The binding site on this PIN domain-containing protein from Chroococcales poses a problem of mixed chemistry: hydrophobic side chains lie among polar and charged ones, and a binder must cover the former without stranding the latter. Here an 88-residue minibinder meets it with a four-stranded sheet. All structures and binding effects are computed, and none were measured.

Target sequence: MLKVLIDTHVFLWYVTNNKQLRDNHKIMINERENLVYLSQASIWEMAIKYSLRKLTFDTPFREFIESQIQINDFQILPLNLLHFEQVAQLPFQHQDPFDRMIIAQAIAENVPVISYDQVFDCYIVKRL

Starting binder: MSLVERVFEAVSKLINQEKRSPEAEISAVVREAPKGGYVIKIVERDEGYIYIRMMRVPAEEFSVEKGLEVARDAVENYDKFTPIRILD

Predicted complex (target, then binder):
């Protein structure tokens, strides 16, 4: 059983069948034995993009997010104080606060990440 | 071929043959679900909008016939689903 954390882009590409998500990553996410985490930081990022009209759908935001989590059997990875402490200790290699929190969660929980952002390689986190 | 592969092939053929717009890009995913059953997901991209149709099918109901039923419903009832847009 593999436990894996997906970042926001990977989640959106997966739910929309976007070709930018590589086949090996789709296989990992589709594997029934794997546990796929979606960060609350990703949910927050999507809520912000929704409010800015950079992510739109005509259903309520909550309804869309809940339906995708449930049908794909994703597990929400909640934020906690350990994760906040971890992000406070991260060196500034970039400024995206959502990526910093996702990286911090991956480090604190000792889980690999599916992400296409090479900035993850600047940290002690396994990027698949 | 496995049952999943047979269902995927049948669904993919139907959605591409019966799509309403020749300019649309349409694709399917058929897979086992971690907590049991199967997922059939059909996504159409047309004029910057993304239409998602998903159904979880119990294992005892999963078949090529059921897959075609889901696919036909998705193609025929697009106006019952809310489109999604993702912008940079």

Each design edits the template, the best binder so far, and is compared with it. Edits always refer to binder residues.

Q: What does P34->R do in the loop after strand 1?

A: Computed binding goes down sharply. The proline rests against target D73. Although arginine could complement that acid, the model cannot place the variant reliably, so contacts offer no explanation. The starting binder remains the template.

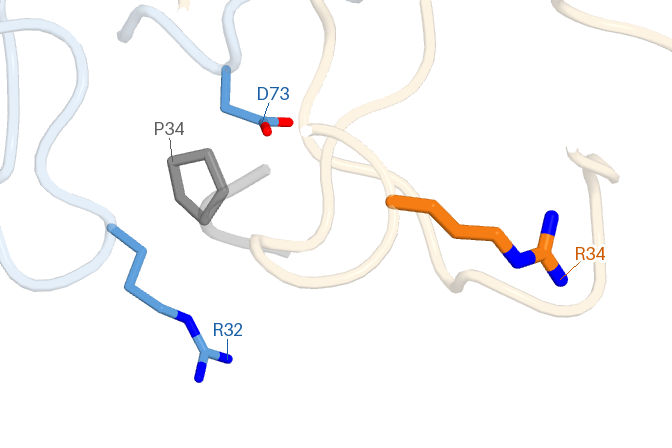
P34->R overlaid on the earlier pose near target R32 and D73, with the old side chain gray, the new one orange and target residues blue. Dashes in these pictures mark polar contacts in a single prediction; the text follows the consensus of the predictions, so the two can differ.

Q: How do V29->A, R45->H and L87->V fare together?

A: The design is far less likely to bind, by the model, and is dropped. In the template, V29 grazes target N17, R45 hydrogen-bonds to target T16, and L87 pairs backbones with target K54. All become smaller, but with the new pose uncertain, none can be singled out.

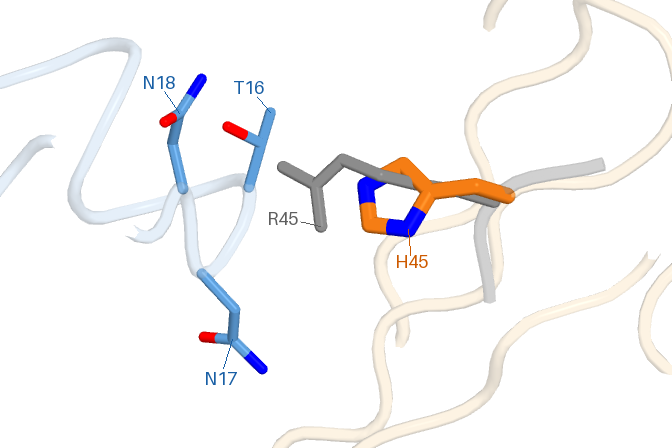
R45->H overlaid on the earlier pose beside target T16, N17 and N18.

Q: What about T82->V on strand 4?

A: It is predicted to be tolerated, with little change, and is not adopted. Threonine touches target D58 and T59, while the similarly sized, nonpolar valine touches T59 and F64. The hydroxyl appears dispensable.

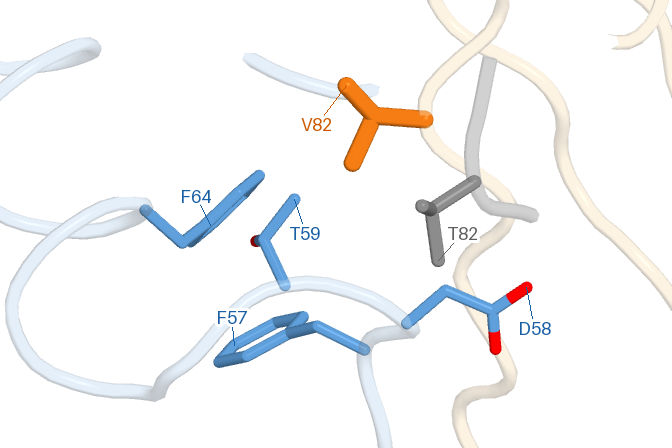
T82->V beside target F57, D58, T59 and F64.

Q: What follows from E32->L, K35->E and I52->V?

A: The calculation strongly disfavors them, and the template stands. Binder E32 lies against target R32, K35 against target D73, and I52 against target T16. Upsetting the complementary charges may be costly, though there is no dependable new pose to check.

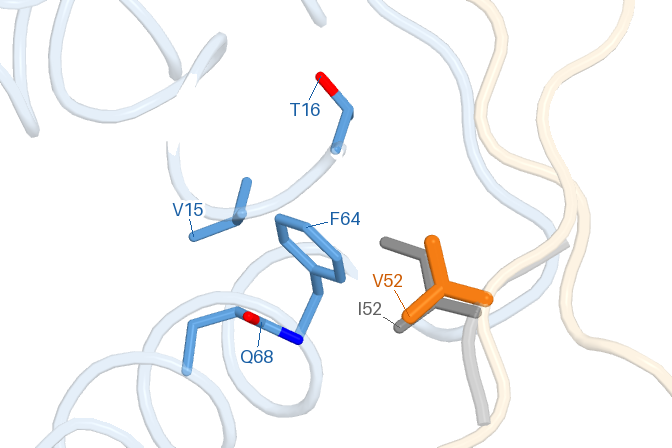
I52->V near target V15, T16 and F64.

Q: How does the model respond to R31->A on strand 1?

A: The edit is predicted to be very damaging and is discarded. R31 hydrogen-bonds to target Y14 and N72 and lies against N30. The variant's placement is unclear, but a methyl group is probably too short to cover this patch.

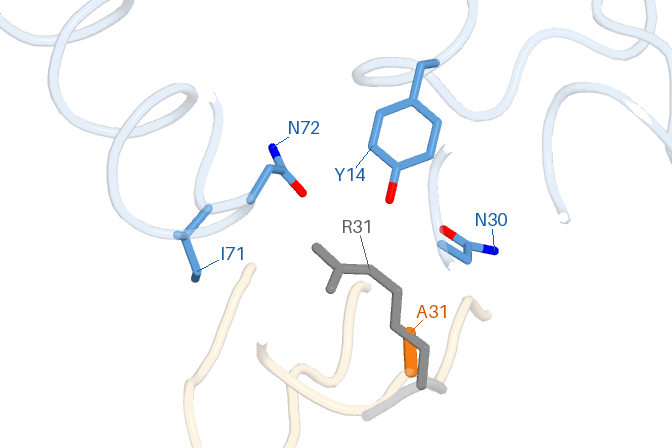
R31->A overlaid on the earlier pose near target Y14, N30 and N72.

Q: And R31->S with K41->M, I52->W and I84->W?

A: This design comes out far behind in the prediction, without a reliable pose, and is set aside. It gives up the reach of R31 and the amine through which K41 bonds to target N17 and the Y14 backbone. It also adds bulk where I52 meets target T16 and I84 meets target F57 and F64. Any of these could contribute.

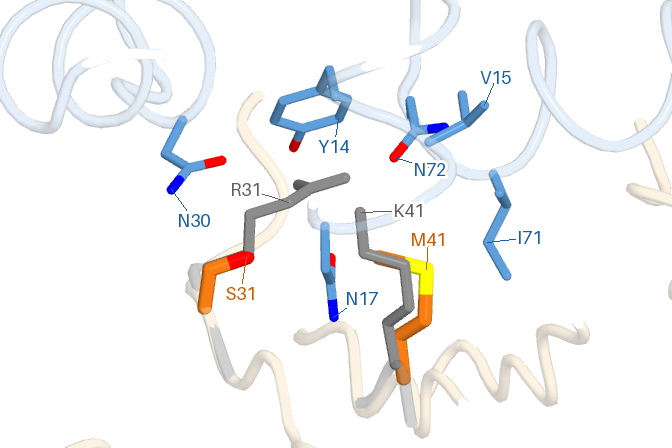
R31->S and K41->M overlaid on the earlier pose near target Y14, N17, N30 and N72.

Q: Where do R45->V, I52->V and I84->T lead?

A: Computed binding goes down, so the template stays. Valine cannot form the side-chain hydrogen bonds of R45 to target T16, position 52 shrinks beside that same residue, and position 84 turns polar beside the target's phenylalanines. These are possible causes only, as the pose is unresolved.

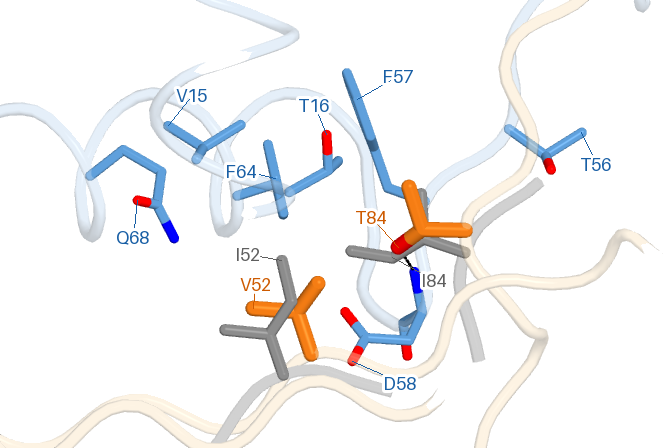
I84->T and I52->V near target V15, T16, F57 and F64.

Q: What is the effect of R31->V, A33->G, V43->I and R85->V?

A: The set is disfavored by the calculation and left behind. In the template, A33 skims target R32 and D73, V43 sits on target T16 and N17, and the R85 backbone bonds to target T56. Shortening R31 is a suspect, given the alanine result, but no trustworthy pose separates the edits.

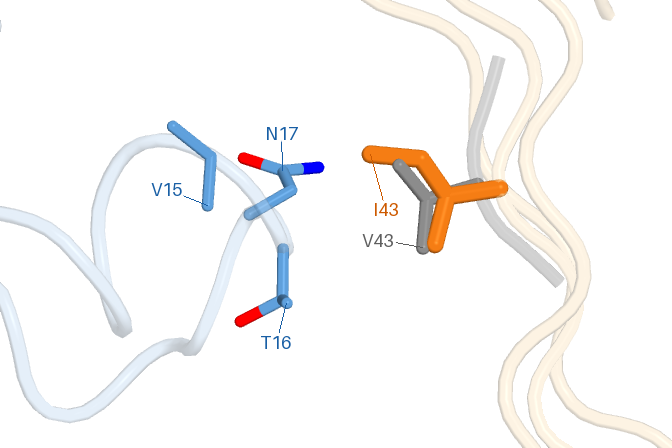
V43->I beside target V15, T16 and N17.

Q: How do E32->P, V39->I, I50->M and I86->N turn out?

A: They fall far behind in the prediction and are not kept. The original residues touch target R32, I71, T16 and L55, respectively. Proline can disrupt a strand and asparagine is a poor partner for leucine, but the uncertain pose leaves the cause open.

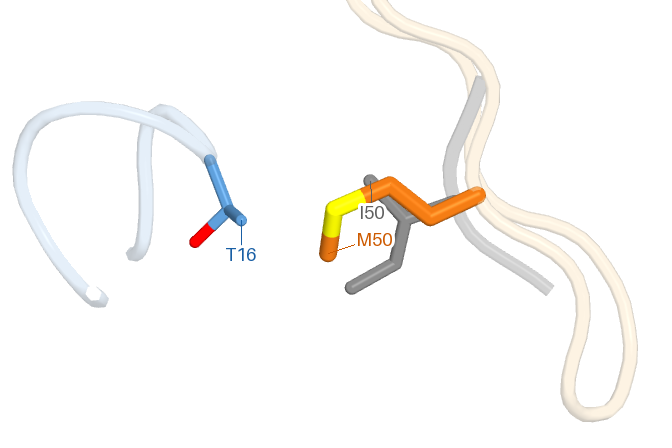
I50->M overlaid on the earlier pose beside target T16.

Q: What happens with P83->I on strand 4?

A: It is predicted to be advantageous and enters the template. Proline only brushes target T56, F57 and D58, whereas isoleucine lies against D58 and pairs backbones with it. Proline lacks a backbone NH, so supplying one plausibly extends the strand pairing. Nearby, binder T82 shifts from target D58 to F64, and R85 loses one hydrogen bond to target T56.

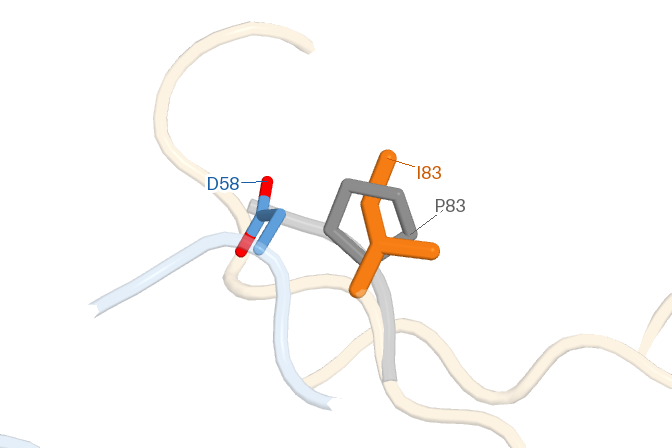
P83->I beside target D58.

Q: What does R45->Y do on strand 2?

A: Computed binding goes up, and the edit is carried forward. Like arginine, tyrosine covers target T16 and hydrogen-bonds to its side chain and backbone, though contact with target N18 disappears. The contacts do not explain the gain; a stiffer side chain may hold those bonds at less cost.

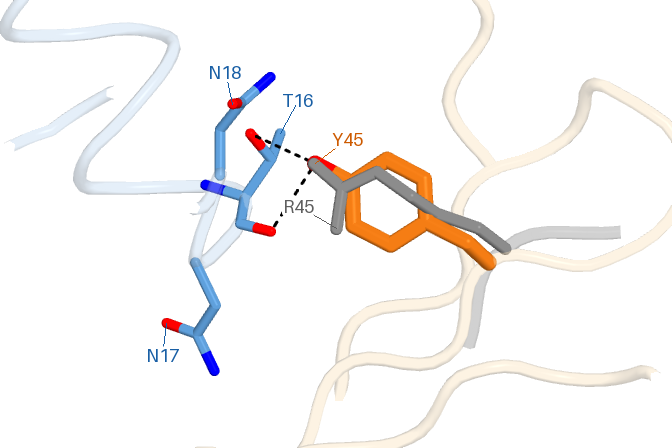
R45->Y beside target T16, N17 and N18.

Q: How about A33->M, K41->P, Y45->H and I86->M?

A: The combination is predicted to be highly damaging and is rejected. M33 reaches target I71, and M86 adds target L12 to the L55 contact. However, P41 loses lysine's bonds to target Y14 and N17, and H45 retains only the bond to the target T16 backbone. Binder R31, I52 and R56 also lose contacts with target I71, V15 and D73, respectively. Proline within strand 2 is a plausible cause, though untested alone.

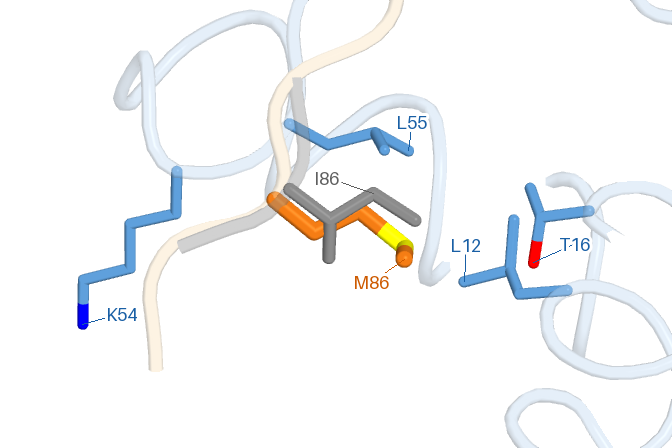
I86->M near target L12, T16, K54 and L55.

Q: What comes of I84->F on strand 4?

A: By the model, the design is much less likely to bind, so isoleucine stays. Phenylalanine keeps target F57 and F64 and adds V15, T16 and L55. More contact need not mean a better fit: the rigid ring may crowd this space.

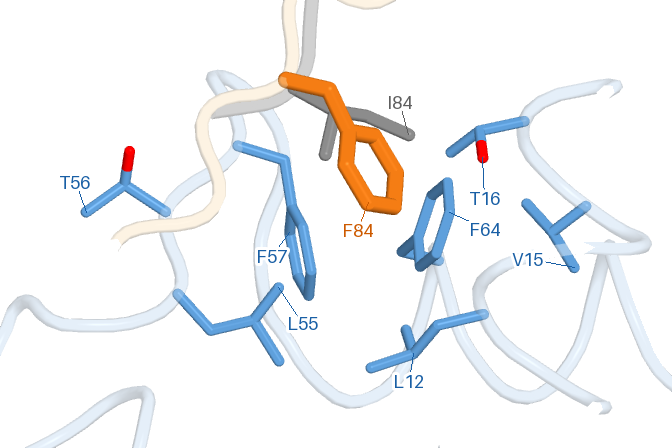
I84->F among target V15, T16, L55, F57 and F64.

Q: What do R31->W, P34->R and I83->R do together?

A: The design comes out ahead in the prediction and becomes the template. W31 still covers target N30 and N72, but gives up arginine's polar links to Y14, I71 and D73. R34 keeps proline's contacts with target R32 and D73 and adds hydrogen bonds to the target's R32 and N34 backbones and, through its own backbone, to D73. R83 preserves the pairing with target D58, while binder R56 loses its salt bridge to target D73.

No edit can claim the gain alone. P34->R fared poorly on the starting binder, so its effect seems to depend on context.

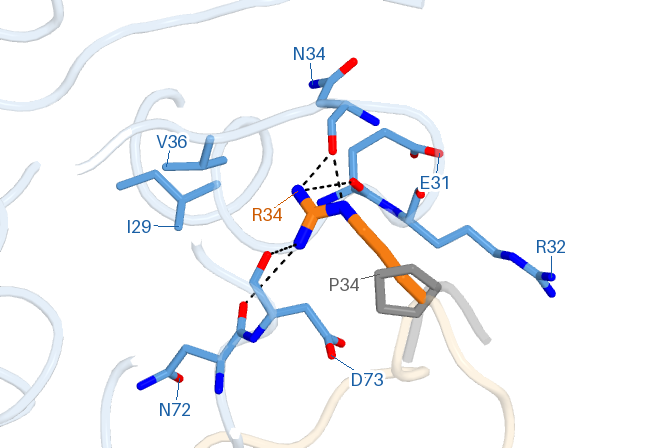
P34->R near target R32, N34 and D73.

Q: What results from M54->S, D73->N, F81->W and I84->M?

A: The calculation favors this design, which takes over as template. Position 54 still touches target I71, binder position 73 stays off the interface, and position 81 still only grazes target D58. M84 adds target T16 to F57 and F64, perhaps flexing where phenylalanine cannot, though its share is not isolated. Binder V29, K35 and R56 gain contacts with target N17, D73 and Q70, respectively, while K41 loses its bond to N17.

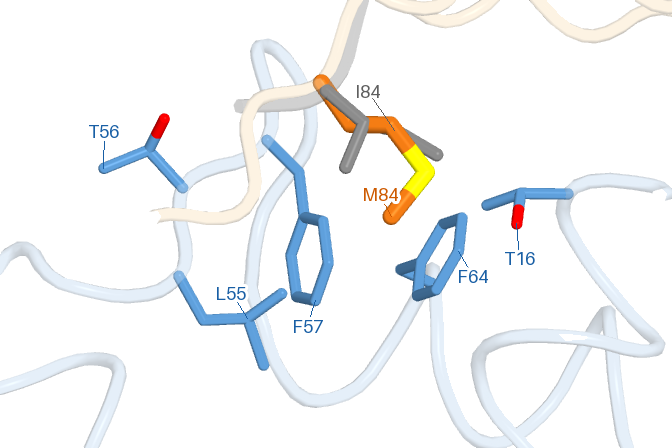
I84->M near target T16, F57 and F64.

Q: What does R83->T change?

A: Computed binding is about level, so arginine is retained. Threonine keeps the backbone pairing with target D58 and adds a side-chain hydrogen bond to it. The backbone seems to matter more here than the side chain.

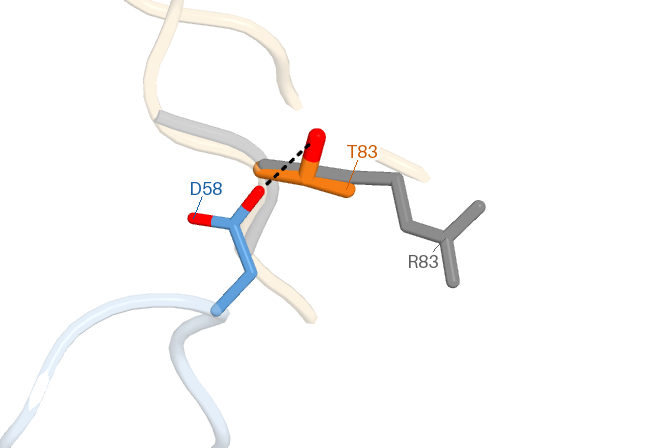
R83->T beside target D58.

The best design carries R31->W, P34->R, R45->Y, M54->S, D73->N, F81->W, P83->R and I84->M. It comes out far ahead of the start in the prediction, with a confidently modelled interface.

Final binder: MSLVERVFEAVSKLINQEKRSPEAEISAVVWEARKGGYVIKIVEYDEGYIYIRSMRVPAEEFSVEKGLEVARNAVENYDKWTRMRILD

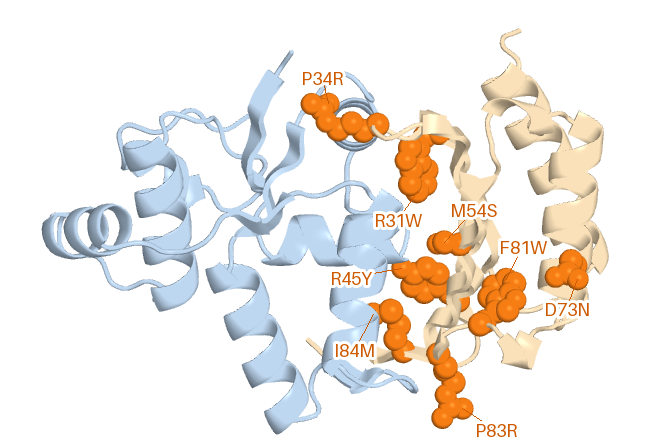
The final complex, with the target pale blue, the binder pale orange and side chains that differ from the start as orange spheres.

The predictions favor a binder whose positions 83, 85 and 87 pair backbones with target D58, T56 and K54. Isoleucine, arginine and threonine all serve at 83, where proline is best avoided. Beside target F57 and F64, position 84 suits methionine or isoleucine, while phenylalanine is disfavored.

Around target T16, the favored design has hydrophobic V43, I50 and I52, a hydrogen-bonding tyrosine at 45, and K41 bonding to the nearby target backbone. Position 31 appears to need a large side chain over target N30 and N72, since every design with a small one falls behind. Binder E32 faces target R32, and basic residues at 34, 35 and 56 lie near target D73. Those charges and the choices at 41, 43, 50 and 52 are less certain guides, because none shows a benefit in isolation.